# Fitting a nanobody to GrpE, mutation by mutation

A glutamate sat on a loop of the target, offering its negative charge to a cluster of aromatic and basic nanobody side chains. Elsewhere in the site, helices presented a greasy patch of alanine, methionine and isoleucine, bordered by polar residues. The target was protein GrpE from Candidatus Woesebacteria, possibly just one domain of it.

Target sequence: MPKRKQKPDQEALILKNQLARALADYDNLSKRVERENAEMHIRVTARVVRQLLPVFDMVSDTQRHLKDAGLAMAMAQLIESLKALGIEQIKAEPGMAFDEALHEAVDSVDDEKRKAGEIVSVALSGWKFVEGPVIRHAKVVVRR

Starting nanobody: EVQLVESGGGLVQAGGSLRLSCVASGIPLRFLTLAWYRQPPGNERDWVATIDGDEITYADSVKGRFTVSRDNAKNTLYLQMNSLEPEDTATYYCWDRLLEIWGQGTLVTVSS

Predicted complex (target, then binder):
């Protein structure tokens, strides 16, 4: 009477396949966690920066009248600290073309000396991640 | 008191070159975010170039012809202008973003 032996090579193959799947699942989970952490870092950093930008804006407004060298040096250090965190000012200058990805038009003017769709002035500085999303669009006045 | 003083303007023929200087006083240059602007006769001021740390950006109209540099020991920002055209005729200003101060300007006239 033949005895039906357990098939050790079949059992080993099943366990090997289960291990391979578990390792693949671990790798997939590890990659997902890594991605989610990076996304969270961007969101948290952007949120903190958005809370600090009004303070920076008030200091900038005050400098229009004070023109103080000491405050300018402090502002420069703060800008360098933001740059070290991967955050930079959005480029916006009079005469540049308006770019809706980076700029927000808050007013328009008739200006025969500028081409339509050019920035006339910057009302509020914009900020973005160097290699990432916009945190706050630059608010500009454009020529219509 | 922080001041910016431009110099080096003058009359030059088309195709010629000029080097403008902007001397800062009252603050080391490394703490400033400086830009060159120009105001053609009868027009508004136009942006020319910005130096922000080691990063320099140029307006499209001057890219390849104008070069910004600085000498921290002399507290001076430079604008080297080559291949000048009559359309480059303007009063050139140095400006600091953080203090929002302007120099008095230096006139550049490019004749045909």
């Amino acid at each position: 009477m033949p005895k039906r032996k357990q098939k050790p090579d079949q059992e080993a193959l099943i366990l090997k396949n289960q291990l391979a799947r578990a390792l693949a699942d671990y790798d997939n989970l590890s990659k997902r966690v890594e991605r989610e952490n990076a996304e969270m870092h961007i969101r948290v950093t952007a949120r903190v920066v958005r809370q600090l930008l009004p303070v920076f804006d008030m200091v900038s407004d005050t400098q229009r009248h004070l023109k103080d060298a000491g405050l300018a040096m402090a502002m420069a250090q703060l800008i360098e600290s933001l740059k070290a965190l991967g955050i930079e000012q959005i480029k916006a200058e009079p005469g540049m073309a308006f770019d809706e990805a980076l700029h927000e038009a808050v007013d328009s003017v008739d200006d025969e000396k500028r081409k339509a769709g050019e920035i006339v002035s910057v009302a509020l500085s914009g900020w973005k991640f160097v290699e990432g999303p916009v945190i706050r669009h630059a608010k500009v006045v454009v020529r219509r | 008191e922080v001041q910016l003083v431009e110099s080096g303007g003058g009359l030059v023929q088309a195709g010629g070159s000029l080097r403008l200087s902007c001397v800062a006083s009252g603050i080391p240059l490394r703490f400033l975010t400086l830009a060159w602007y120009r105001q053609p006769p009868g027009n508004e001021r136009d942006w020319v170039a910005t130096i922000d740390g080691d990063e320099i950006t140029y307006a499209d109209s001057v890219k390849g012809r104008f070069t910004v540099s600085r000498d921290n020991a002399k507290n001076t920002l430079y604008l080297q202008m080559n291949s000048l055209e009559p359309e480059d005729t303007a009063t050139y200003y140095c400006w600091d973003r953080l203090l929002e101060i302007w120099g008095q300007g230096t006139l550049v006239t490019v004749s045909s």

Every structure and outcome here was predicted by computer, and none was tested at the bench. Residues are numbered sequentially along each chain, without an antibody numbering scheme.

In the starting model, that glutamate, the target's Glu93, met the nanobody's framework residues Tyr37 and Trp47, along with Arg97 of CDR3. The rest of CDR3 lay along the target from Arg64 to Ile79, CDR1 covered Ala69, Met73 and Ala76, and CDR2 reached Lys83 and Lys91. At each step, a script mutated the best design so far, called the template.

## Glu55→Asp + Arg97→Tyr

The predicted affinity of the Glu55→Asp + Arg97→Tyr variant increased. In CDR2, Glu55 had formed salt bridges with the target's Lys83 and Lys91, but lay near the like-charged Glu88. The shorter Asp kept only the Lys91 bridge and escaped that repulsion.

In CDR3, Tyr97 replaced arginine's salt bridge to Glu93 with a hydrogen bond and close packing. The nanobody's Thr50 also gained a hydrogen bond to Glu93, while some contacts elsewhere were lost. Either mutation could have driven the gain, and both entered the template.

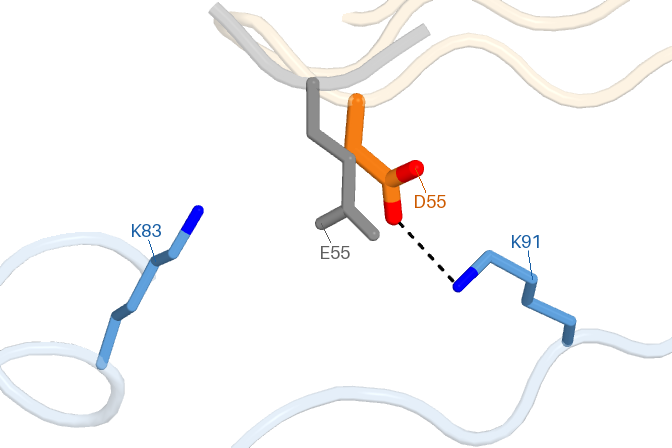
Glu55→Asp beside the target's Lys83 and Lys91, with the old side chain in gray, the new in orange and target residues in blue. Only one of the repeated predictions is pictured each time, with dashes for its possible hydrogen bonds; the discussion ignores those that don't recur across predictions.

## Glu100→Gln

Swapping in Glu100→Gln gave a binder predicted to be stronger. This CDR3 glutamate had made a salt bridge with the target's Arg64. Glutamine instead hydrogen-bonded to the side chain and backbone of Ser60 and rested against Gln63, keeping the backbone hydrogen bond to Lys67. An amide can donate hydrogen bonds as well as accept them, which probably suited this polar stretch of helix. Gln100 was carried forward.

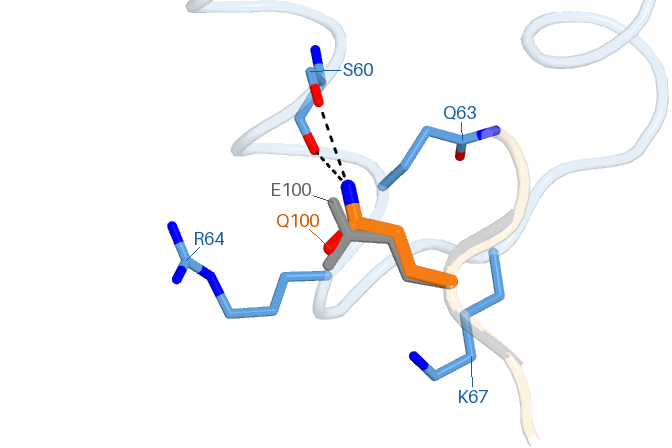
Glu100→Gln with the target's Ser60, Gln63, Arg64 and Lys67.

## Asp52→Gly + Leu99→Gly

Under Asp52→Gly + Leu99→Gly, the predicted interaction was strongly disfavoured, and the variant could not be placed reliably on the target. In the template, Asp52 of CDR2 had paired with the target's Lys83, and Leu99 of CDR3 had nestled against Lys67, Asp68 and Ala72. Glycine removed both side chains and may have made both loops floppier. The pair was dropped.

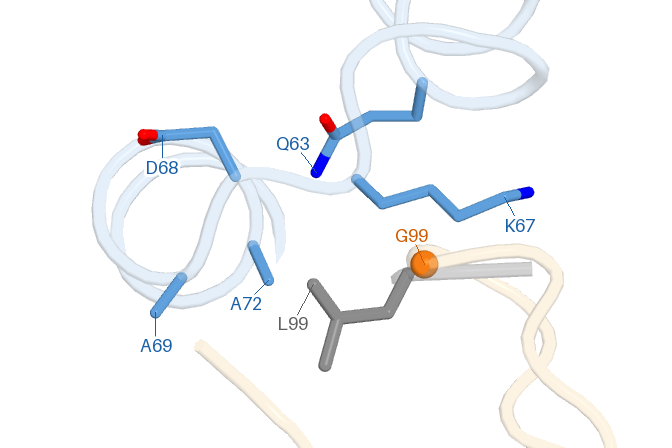
Leu99→Gly laid onto the template's pose, near the target's Gln63, Lys67, Asp68, Ala69 and Ala72.

## Ile27→Phe

Grafting Ile27→Phe onto the template loosened its predicted grip. In CDR1, isoleucine had touched the target's Ala69 and Met73, and the ring added Ala72. However, the nanobody's Phe31, Leu98 and Leu99 lost touch with Ala76, Ile79 and Asp68, respectively. The extra bulk may have nudged these neighbours away from the target, and Ile27 stayed.

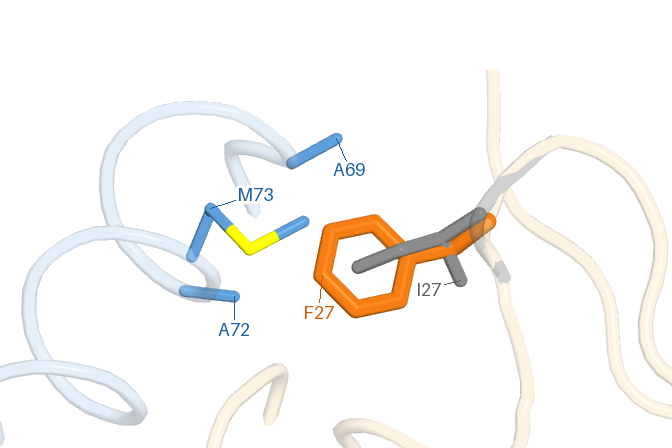
Ile27→Phe beside the target's Ala69, Ala72 and Met73.

## Asp55→Glu + Gln100→Glu

Predicted affinity decreased with Asp55→Glu + Gln100→Glu, which restored both original glutamates. Glu55 held the target's Lys91 but again approached Glu88. Glu100 recovered its salt bridge to Arg64 at the expense of the Ser60 and Gln63 contacts. The result agreed with the earlier preference for Gln100, though it could not isolate the effect of position 55. The template was unchanged.

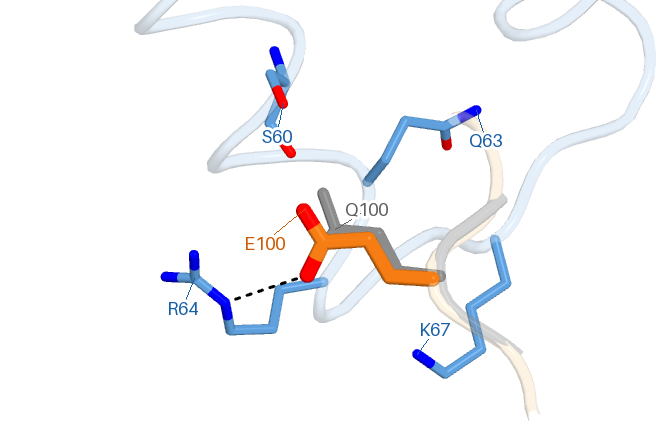
Gln100→Glu with the target's Ser60, Gln63, Arg64 and Lys67.

## Thr33→Pro + Asp52→Met

With Thr33→Pro + Asp52→Met swapped in, the nanobody was expected to bind more strongly. Position 33, in CDR1, had no lasting contact with the target before or after. Met52 gave up aspartate's salt bridge to the target's Lys83 and only grazed Gln89. Meanwhile the nanobody's Pro28 settled against Met73, and Phe31 left Met73 and Ala76.

These contacts did not explain the gain, although proline may have reshaped CDR1. Both mutations joined the template.

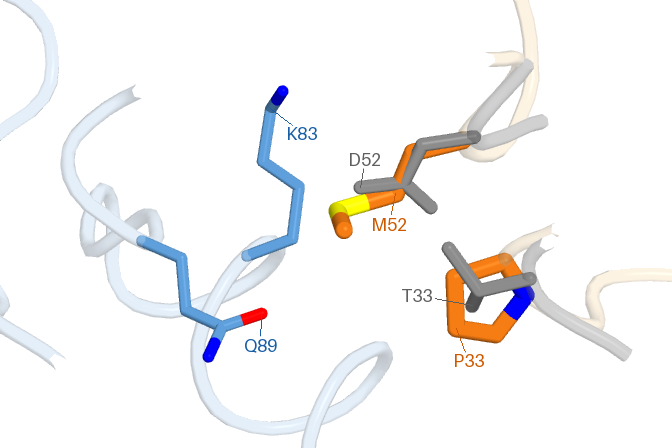
Asp52→Met and Thr33→Pro, shown with the target's Lys83 and Gln89.

## Ile101→Ser

Ile101→Ser disfavoured the modelled interaction. This CDR3 isoleucine had leaned on the target's Lys67, whereas serine made no persistent contact. Lysine's long hydrocarbon stem offers a packing surface, and serine was probably too small and polar to use it. Ile101 was retained.

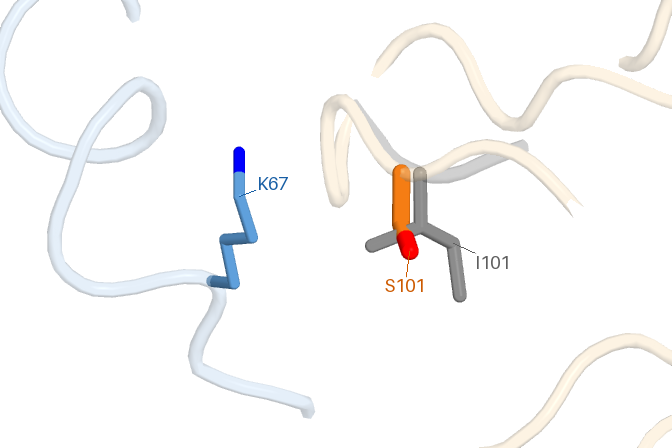
Ile101→Ser next to the target's Lys67.

## Tyr97→Phe + Ile101→Met

Adding Tyr97→Phe + Ile101→Met weakened the template's predicted hold. Phe97 still lay against the target's Glu93 but lacked the hydroxyl needed to hydrogen-bond to it. Met101 preserved contact with Lys67, while the nanobody's Gln100 slipped off Gln63. The missing hydrogen bond was a plausible cause, though methionine could have contributed. Neither mutation was kept.

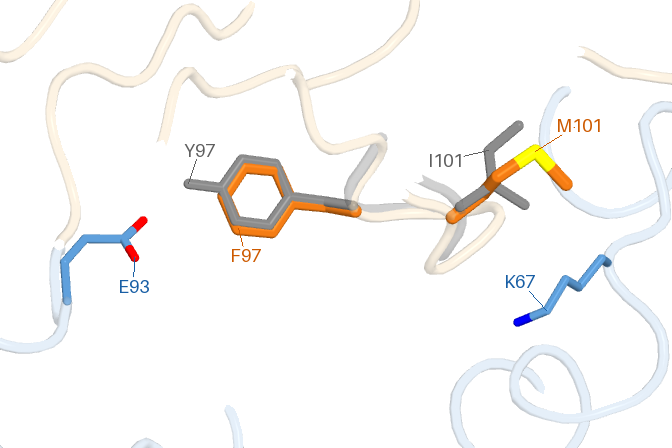
Tyr97→Phe and Ile101→Met with the target's Glu93 and Lys67.

## Leu32→Met + Leu99→Glu

The Leu32→Met + Leu99→Glu variant's predicted affinity fell sharply, and no trustworthy binding arrangement emerged. Leu32 in CDR1 had merely brushed the target's Ala72, Met73 and Ala76. Leu99 had been more closely involved, and glutamate there would put a negative charge beside the target's Asp68 in place of a greasy side chain. That made it the likelier culprit, but both mutations were discarded.

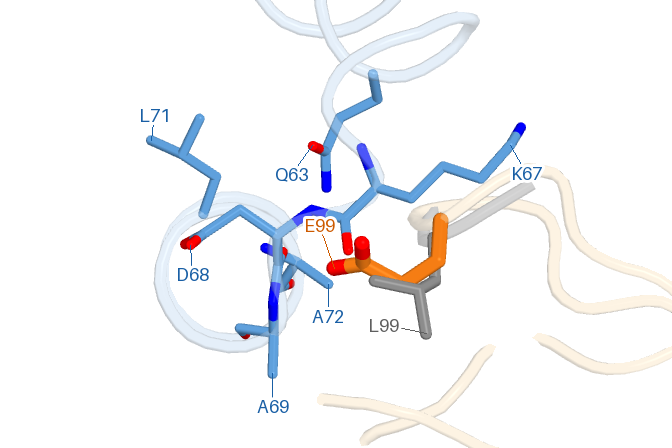
Leu99→Glu laid onto the template's pose, near the target's Gln63, Lys67, Asp68, Ala69, Leu71 and Ala72.

## Tyr97→Glu + Leu98→Phe

Swapping in Tyr97→Glu + Leu98→Phe produced a much weaker predicted binder. Glu97 lost tyrosine's hold on the target's Glu93, plausibly because the like charges repelled. Phe98 kept leucine's contacts with Ala72, Met75, Ala76 and Ile79, and its backbone hydrogen bond to Gln63. Further along CDR3, Gln100 lost its hydrogen bonds to Ser60. The template stayed as it was.

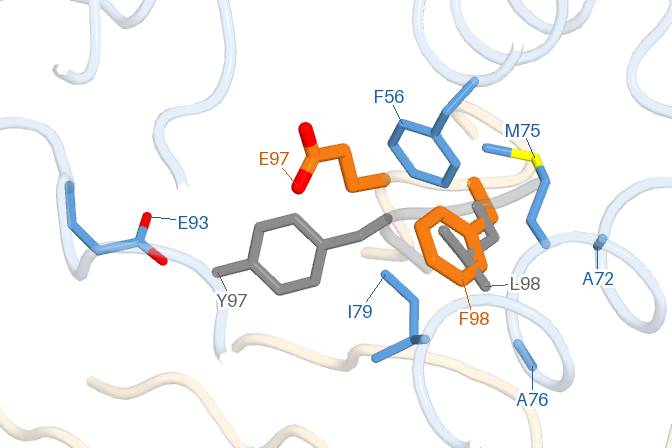
Leu98→Phe and Tyr97→Glu with the target's Phe56, Ala72, Met75, Ala76, Ile79 and Glu93.

## Leu98→Pro

Under Leu98→Pro, predicted binding was heavily disfavoured, with no dependable placement on the target. Leucine had covered the target's hydrophobic patch while its backbone bonded to Gln63. Proline has less reach, lacks a backbone NH and restricts a loop's shape, so it could have disrupted both roles. Leu98 remained.

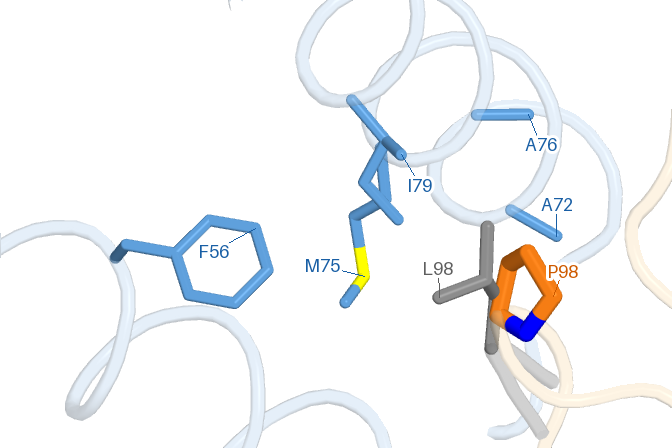
Leu98→Pro by the target's Phe56, Ala72, Met75, Ala76 and Ile79.

## Gly26→Glu + Leu99→Thr

Grafting on Gly26→Glu + Leu99→Thr greatly loosened the predicted grip and left the binding geometry uncertain. Gly26 in CDR1 had only skimmed the target's Ala69. At position 99, threonine was probably too short and polar to replace leucine against Lys67, Asp68 and Ala72, and the pair was rejected. Glycine, glutamate and threonine there had all accompanied large losses, which pointed to Leu99, although each came with a second mutation.

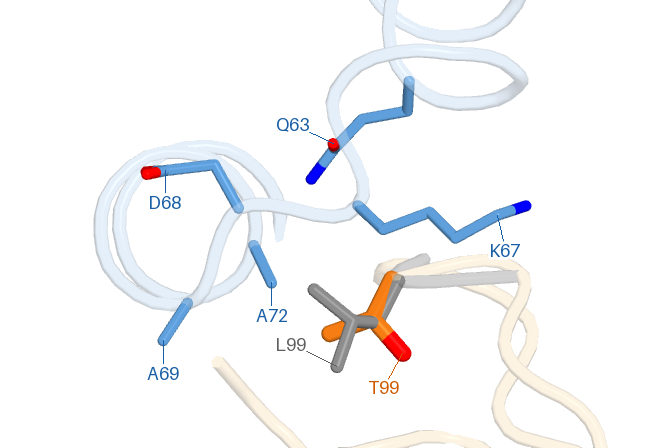
Leu99→Thr laid onto the template's pose, near the target's Gln63, Lys67, Asp68, Ala69 and Ala72.

## Thr57→Asp + Leu98→Phe

Computed affinity decreased for Thr57→Asp + Leu98→Phe. In CDR2, Asp57 added a salt bridge to threonine's existing contact with the target's Lys91, and Phe98 extended its reach to Phe56. Yet the nanobody's Pro28 lost Met73 and Gln100 lost Gln63, perhaps because the ring shifted the fit. The pair was not adopted. This loss was milder than when Phe98 accompanied Glu97, suggesting that Glu97 had caused much of that earlier drop.

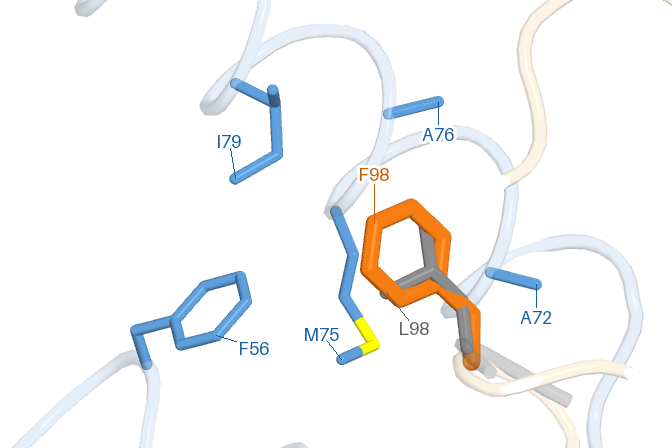
Leu98→Phe among the target's Phe56, Ala72, Met75, Ala76 and Ile79.

## Tyr97→Thr

With Tyr97→Thr, the nanobody ended up a weaker predicted binder. Threonine lost both the hydrogen bond and the packing against the target's Glu93, and new contacts elsewhere did not compensate. A hydroxyl apparently needed tyrosine's long ring to deliver it, so Tyr97 stayed.

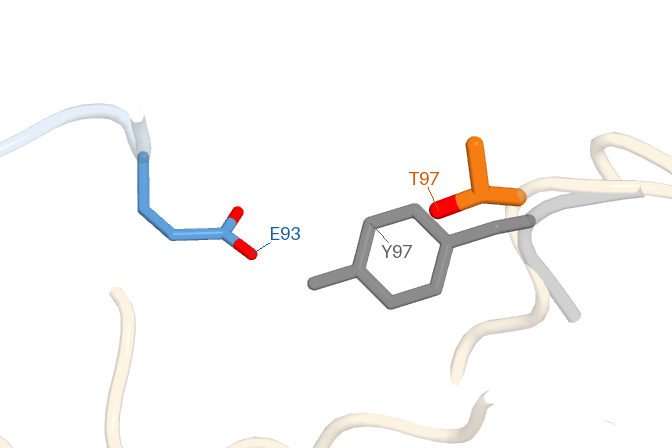
Tyr97→Thr near the target's Glu93.

## Ile27→Val

Ile27→Val left the predicted interaction essentially unaffected. Valine kept contact with the target's Ala69 but no longer reached Met73. Position 27 thus seemed to tolerate a little trimming better than added bulk. With no clear gain, the template kept isoleucine.

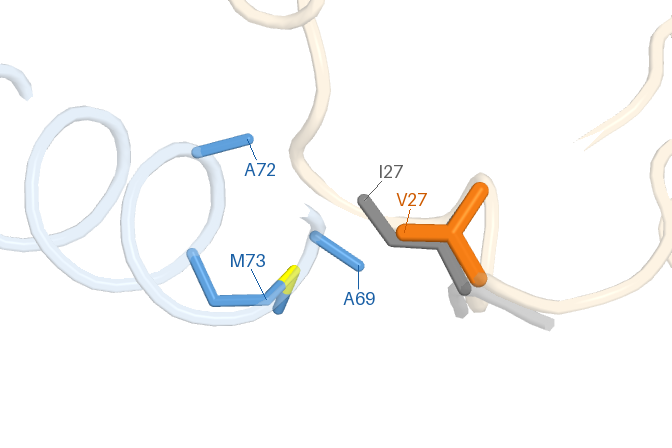
Ile27→Val beside the target's Ala69, Ala72 and Met73.

## What this target wants

The best design was the template carrying Thr33→Pro + Asp52→Met + Glu55→Asp + Arg97→Tyr + Glu100→Gln. It was predicted to bind far better than the starting nanobody, with a confidently modelled interface.

Final nanobody: EVQLVESGGGLVQAGGSLRLSCVASGIPLRFLPLAWYRQPPGNERDWVATIMGDDITYADSVKGRFTVSRDNAKNTLYLQMNSLEPEDTATYYCWDYLLQIWGQGTLVTVSS

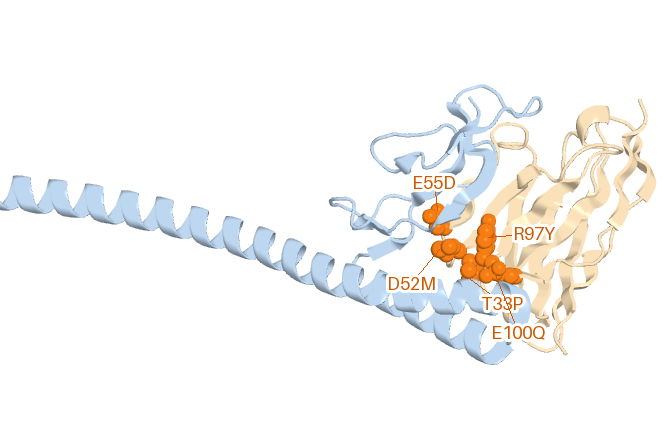
The whole final complex, with the target in pale blue, the nanobody in pale orange and side chains that differ from the start as orange spheres.

The predictions favoured an interface built around CDR3. They preferred Tyr97 to reach and hydrogen-bond to the target's Glu93, supported by the nanobody's Tyr37, Trp47 and Thr50. They favoured leucine at 98 for the patch around Met75 and Ile79, and probably at 99 for Lys67, Asp68 and Ala72. Position 100 did better with a neutral amide facing Ser60 and Gln63, and 101 with isoleucine against Lys67.

Outside CDR3, they favoured a modest branched side chain at 27 beside the target's Ala69, and a short acid at 55 appeared to suit Lys91 while avoiding Glu88. Pro33 and Met52 were supported only as a pair.

The models argued against an acid or a short side chain at 97, proline at 98, small or charged residues at 99, serine at 101 and a bulky ring at 27. Extra salt bridges were no guarantee of better predicted binding, and added contacts were worth little when neighbouring residues lost theirs.